Designing a nanobody against a Facklamia bacteriocin transport accessory protein

The target is a bacteriocin transport accessory protein from Facklamia, possibly one domain of it: MTTENEFLQIAEASFQAVDAEQAQALLDKKAGDLIFVARETCPYCRKFIKRLAKTTEEHSIPVYFLHSQVDDPAQSEATQALRDRYDLKTVPSLIYQDQEGVHTVSDSSMKPEDILAFLNR

The starting nanobody, numbered sequentially rather than by an antibody scheme, is: EVQLVESGGGLVQPGGSLRLSCAASGFTSNALMMSWVRQAPGKGLEWVATIYIYISRTDYVDSVKGRFTISRDNAKKSLYLQMNSLRAEDTAVYYCARGGEDLKYLAYRGQGTLVTVSS

All structures and effects on binding here are computed from a predicted interface, and none is measured.

1. Consider Y105L in the binder's CDR3. Does it raise, lower, or preserve predicted binding? It lowers it. The tyrosine rests against target Q9 and I10, whereas leucine reaches only A13, suggesting that the ring covers this stretch of helix better. The starting design remains the baseline.

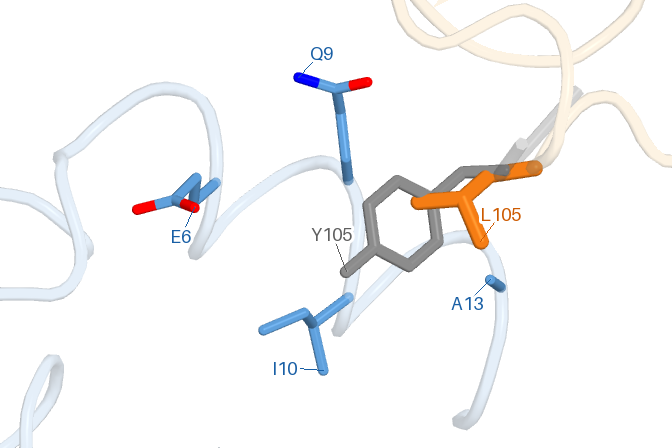
Y105L beside target E6, Q9, I10 and A13, with the old side chain gray, the new one orange and target residues blue. Only one of the repeated predictions is pictured each time, with dashes for its possible hydrogen bonds; the text goes by what most predictions agree on, which may be fewer bonds.

2. Is a variant with R98K and D102P in CDR3 predicted to bind more tightly or more loosely than the baseline? More loosely. Lysine still touches target E12 but loses arginine's salt bridge. Proline gives up a backbone hydrogen bond to target Q9, and binder Y105 leaves target I10. Either change could be responsible.

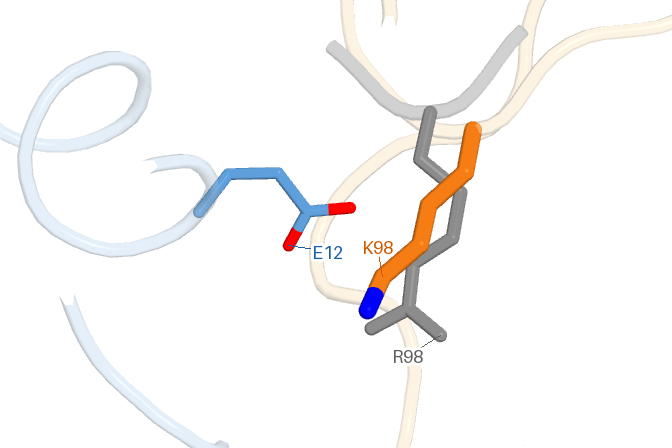
R98K beside target E12.

3. Are Y54N and I55V together in CDR2 beneficial, detrimental, or neutral? Strongly detrimental, by prediction. Y54 lies against target V70 and bonds backbone to backbone with D71, while asparagine only touches D71. Valine loses isoleucine's glancing contacts, and binder N30 separates from target A17. The lost backbone bonds may matter, but neither change is tested alone.

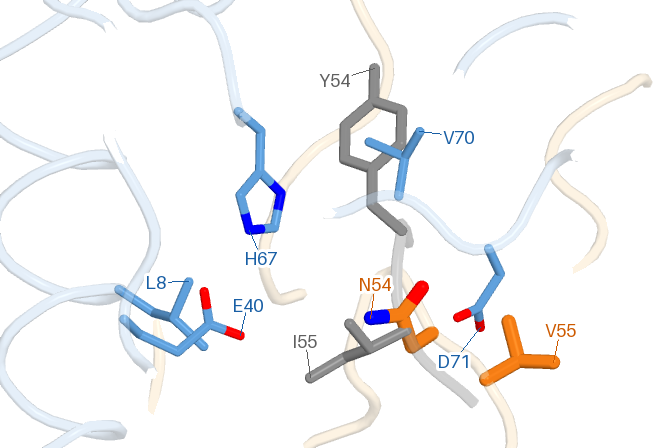
Y54N and I55V near target L8, E40, H67, V70 and D71.

4. Take L32Y in CDR1 with G100L in CDR3. Does predicted binding rise, fall, or hold? It falls sharply, and the binder can no longer be placed reliably. L32 normally nestles among target A11, E12, A17 and F65, while G100 grazes target Q9. Added bulk at either site could be the trouble.

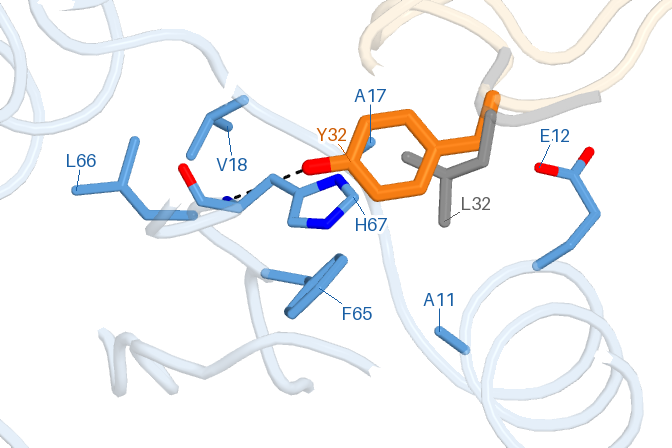
L32Y among target A11, E12, A17 and F65.

5. Does M33D in CDR1 make a tighter or a looser binder? A far looser one is predicted, with no dependable binding arrangement. Methionine lies against target L8 and Q9. Aspartate would put a negative charge near that greasy leucine and the acidic target E12, probably a poor match for both.

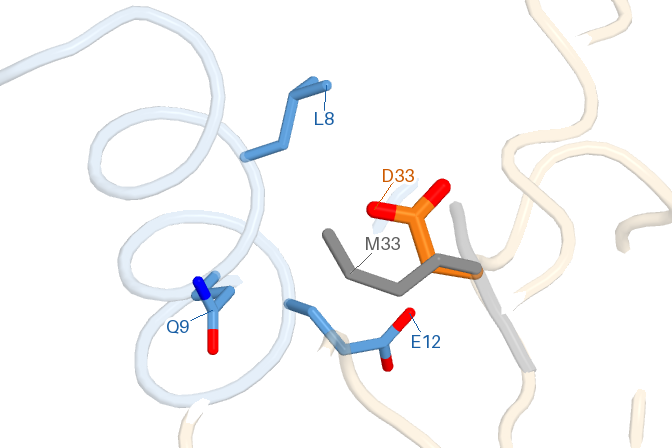
M33D laid onto the earlier design's pose, near target L8, Q9 and E12.

6. How would you classify M33F: beneficial, detrimental, or neutral? The prediction is strongly detrimental. Phenylalanine keeps the contacts with target L8 and Q9 and adds E12, yet binder S29 and N30 lose hold of target Q16 and A17. The rigid ring may fit only by displacing its neighbours in CDR1.

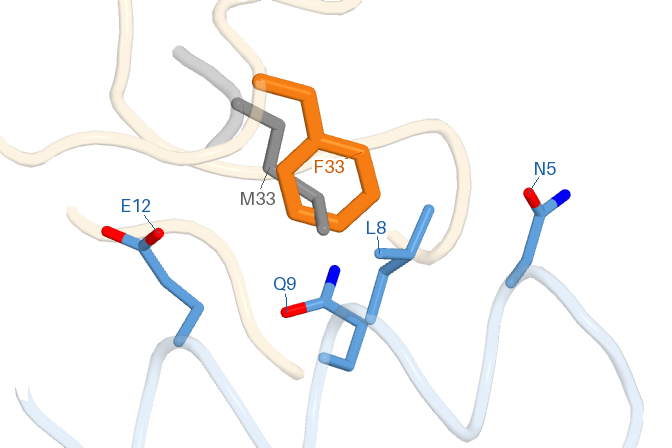
M33F beside target N5, L8, Q9 and E12.

7. Consider T28S in CDR1 with Y105R. Do they raise, lower, or preserve predicted binding? They lower it. Serine loses a faint touch on target Q16, while arginine meets target Q9 and I10 just as tyrosine does. These contacts do little to explain the decline.

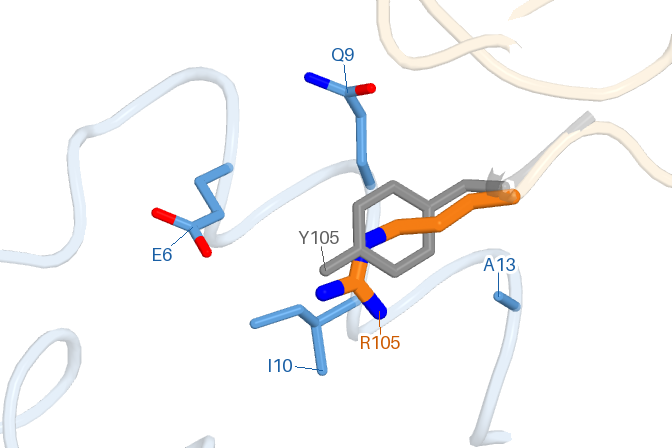
Y105R beside target E6, Q9, I10 and A13.

8. Relative to the baseline, is Y105A expected to bind more tightly or more loosely? More loosely. Alanine makes no lasting target contact. Elsewhere, gains such as binder Y54 meeting target H67 accompany losses at target Q16 and Q22. With steps 1 and 7, this suggests that position 105 benefits from a broad aromatic side chain.

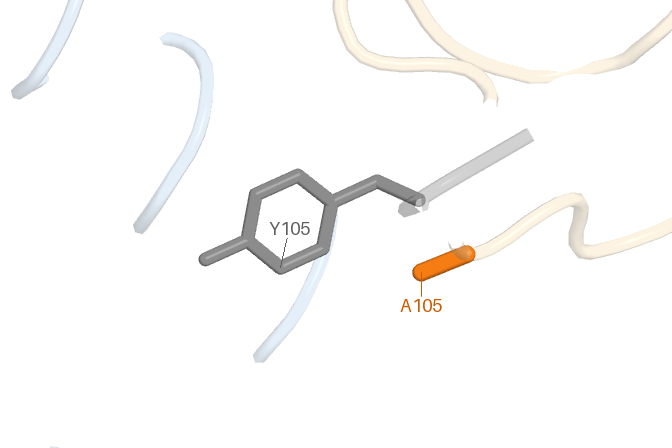
Y105A with the old binder laid onto the new pose and no target residue close enough to draw.

9. Is S56N in CDR2 with D102Y beneficial, detrimental, or neutral? Beneficial, by prediction, and both changes enter the baseline. Position 102 keeps its backbone bond to target Q9, while the new tyrosine lies along N5, E6 and Q9 and hydrogen bonds to T3. Position 56 keeps its backbone bond to target D71 but loses the side-chain one. Binder M33 also gains contact with target E12, and binder E101 bonds to target N5. Tyrosine's wider coverage is a plausible cause, though the pairing leaves credit unsettled.

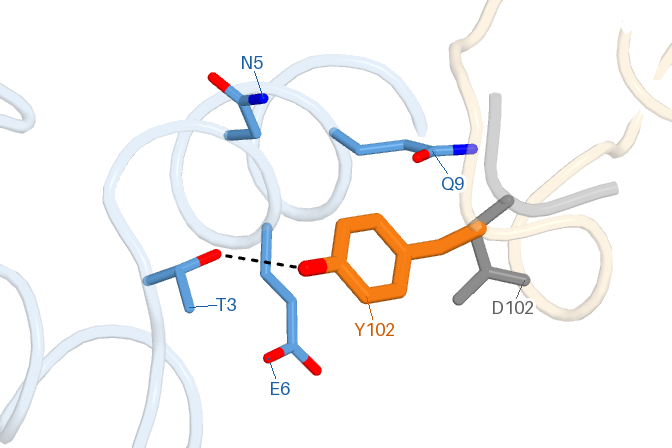
D102Y beside target T3, N5, E6 and Q9.

10. Now take M33T. Does predicted binding rise, fall, or hold? It rises, and T33 joins the baseline. Threonine gives up methionine's contact with target L8 but hydrogen bonds to Q9 and, through its backbone, to E12. Binder Y52 gains a bond to target Q9, and binder R57 a salt bridge with target E4, although backbone bonds from binder N56 and Y102 disappear. A small, uncharged polar group seems to suit this spot better than aspartate's charge or phenylalanine's bulk.

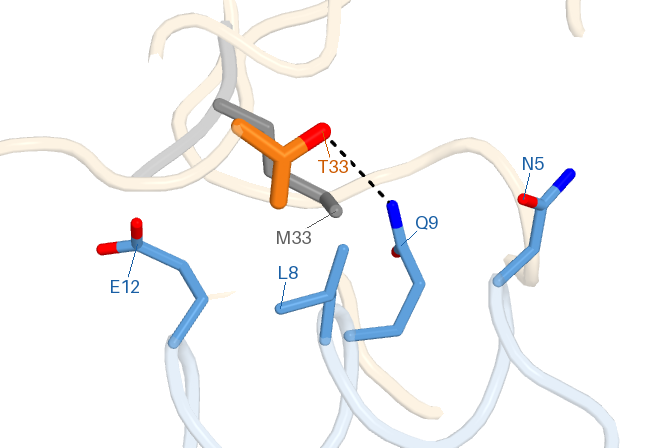
M33T beside target N5, L8, Q9 and E12.

11. Does N56W tighten or loosen modelled binding? It loosens it greatly, leaving the binder's placement uncertain. In the current baseline, N56 hydrogen bonds to target D71. Serine and asparagine are both accommodated here, so tryptophan may simply be too large beside this target loop.

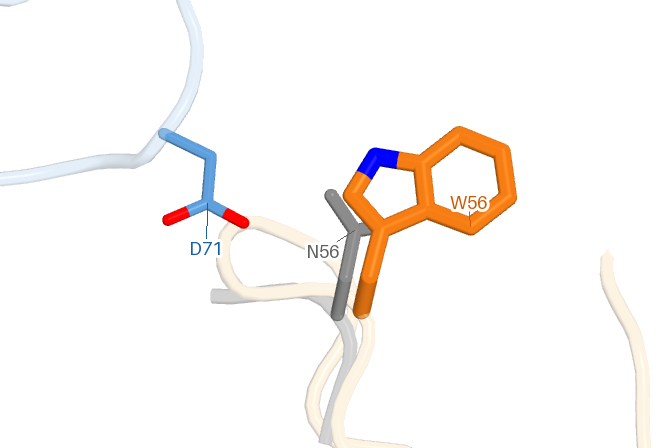
N56W laid onto the earlier design's pose, near target D71.

12. Would you call G100D beneficial, detrimental, or neutral? It is predicted to be strongly detrimental, and no trustworthy complex emerges. The backbone of G100 bonds to target Q9 in the baseline. That close approach may leave no room for a side chain, especially an acidic one near target E6.

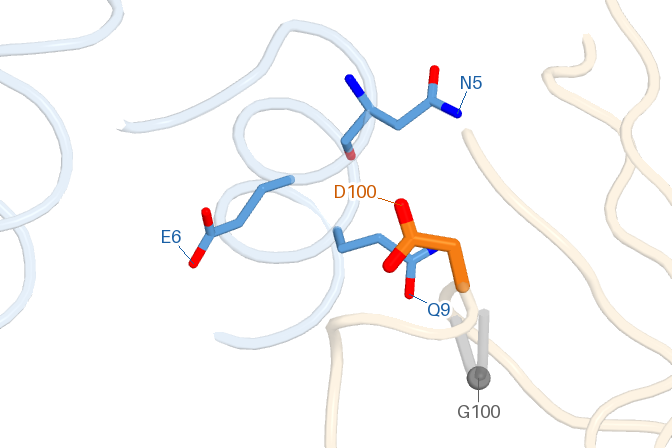
G100D laid onto the earlier design's pose, near target N5, E6 and Q9.

13. Consider L32F with N56G. Do they raise, lower, or preserve predicted binding? They lower it. Phenylalanine keeps leucine's contacts and adds packing against target L8 and E12, while glycine bonds to target D71 through its backbone. CDR3 gains contacts too, but binder N30 and T33 lose their bonds to target A17 and Q9. As in step 6, a ring may unsettle CDR1, though glycine could share the blame.

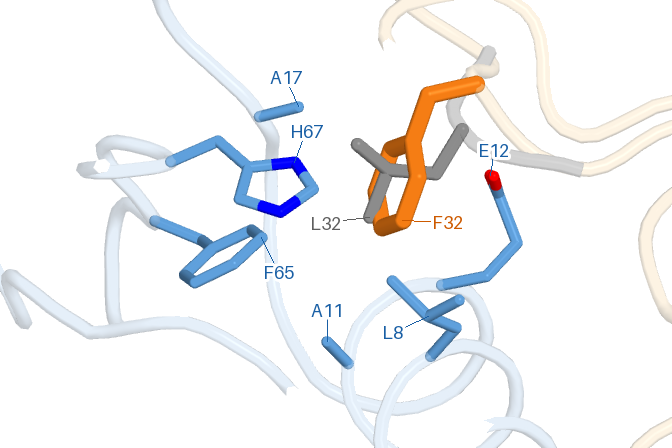
L32F among target L8, A11, E12, A17, F65 and H67.

14. Is the variant with S29R in CDR1 and E101D in CDR3 tighter or looser than the baseline? Much looser, as computed. Arginine stays against target Q16 and adds bonds to the backbone of E12 and F15. The shorter aspartate bonds to target Q9 but no longer to N5. Binder N30 and T33 again lose their bonds to target A17 and Q9, and these losses apparently outweigh the gains.

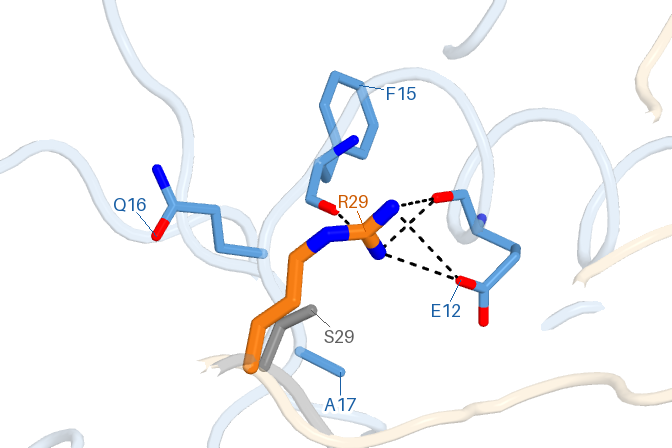
S29R beside target E12, F15, Q16 and A17.

15. Which describes S29M with Y54T: beneficial, detrimental, or neutral? About neutral in the prediction, so neither is kept. Methionine still touches target Q16. Threonine retains the contact with target V70 and the backbone bond to D71, both lost in step 3, and adds a bond to H67. This may offset the loss of binder N30's backbone bond and a shift in binder T33's packing.

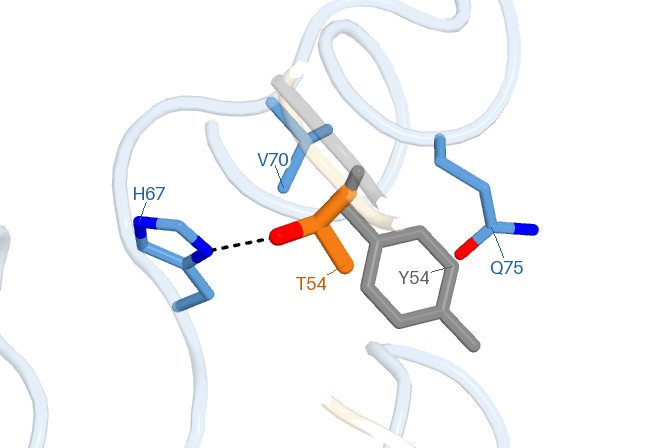
Y54T beside target H67, V70 and Q75.

16. Take Y52L in CDR2. Does predicted binding rise, fall, or hold? It falls steeply, with no reliable placement on the target. Y52 sits against target N5 and L8 and hydrogen bonds to Q9. Leucine has neither the flat ring nor the hydroxyl, and both may be needed.

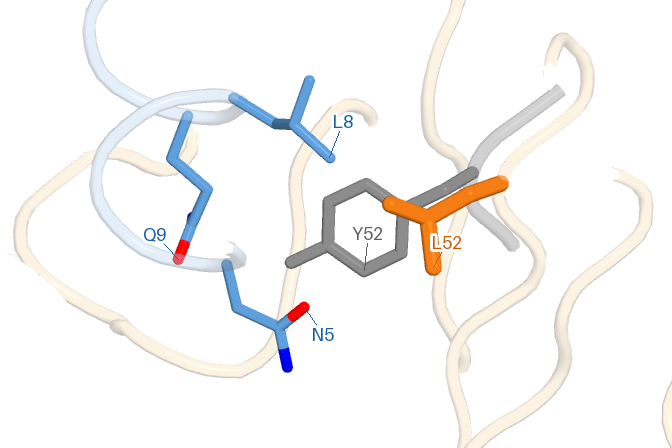
Y52L beside target N5, L8 and Q9.

The best design carries M33T, S56N and D102Y, and is predicted to bind far better than the start: EVQLVESGGGLVQPGGSLRLSCAASGFTSNALTMSWVRQAPGKGLEWVATIYIYINRTDYVDSVKGRFTISRDNAKKSLYLQMNSLRAEDTAVYYCARGGEYLKYLAYRGQGTLVTVSS

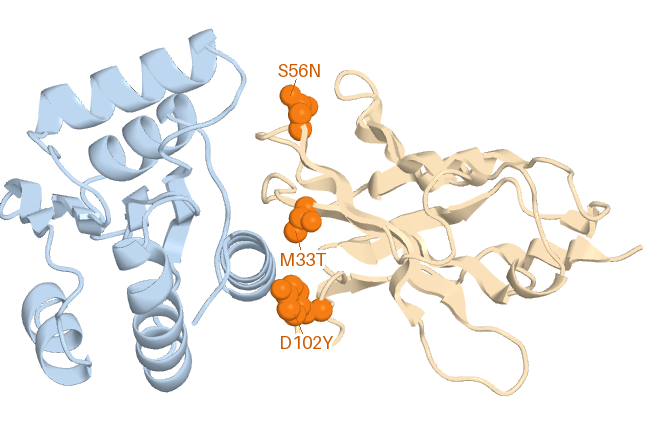
The final complex, with the target pale blue, the binder pale orange and the side chains changed by M33T, S56N and D102Y as orange spheres.

The predictions favor a binder that covers the target's first helix and surrounds its Q9 with hydrogen bonds. Tyrosines at binder positions 52, 102 and 105 supply both flat surfaces and hydroxyl groups. Small, polar T33 and the backbones of G100 and E101 also bond to target Q9, while binder R57 and R98 pair with target E4 and E12.

On either side, the favored design seats L32 against target A11, A17 and F65, and preserves backbone bonds from binder N30 to target A17 and from binder position 54 to target D71. Position 54 appears to accept threonine as well as tyrosine, and position 56 suits a small polar residue.

The predictions argue against aspartate at binder positions 33 and 100, large rings at 33 and 56, and aliphatic replacements for Y52 or Y105. Rings at 32 and lysine at 98 also look unfavorable, though they appear only alongside other changes. Extra contacts at one position tend not to help when neighbouring hydrogen bonds are lost.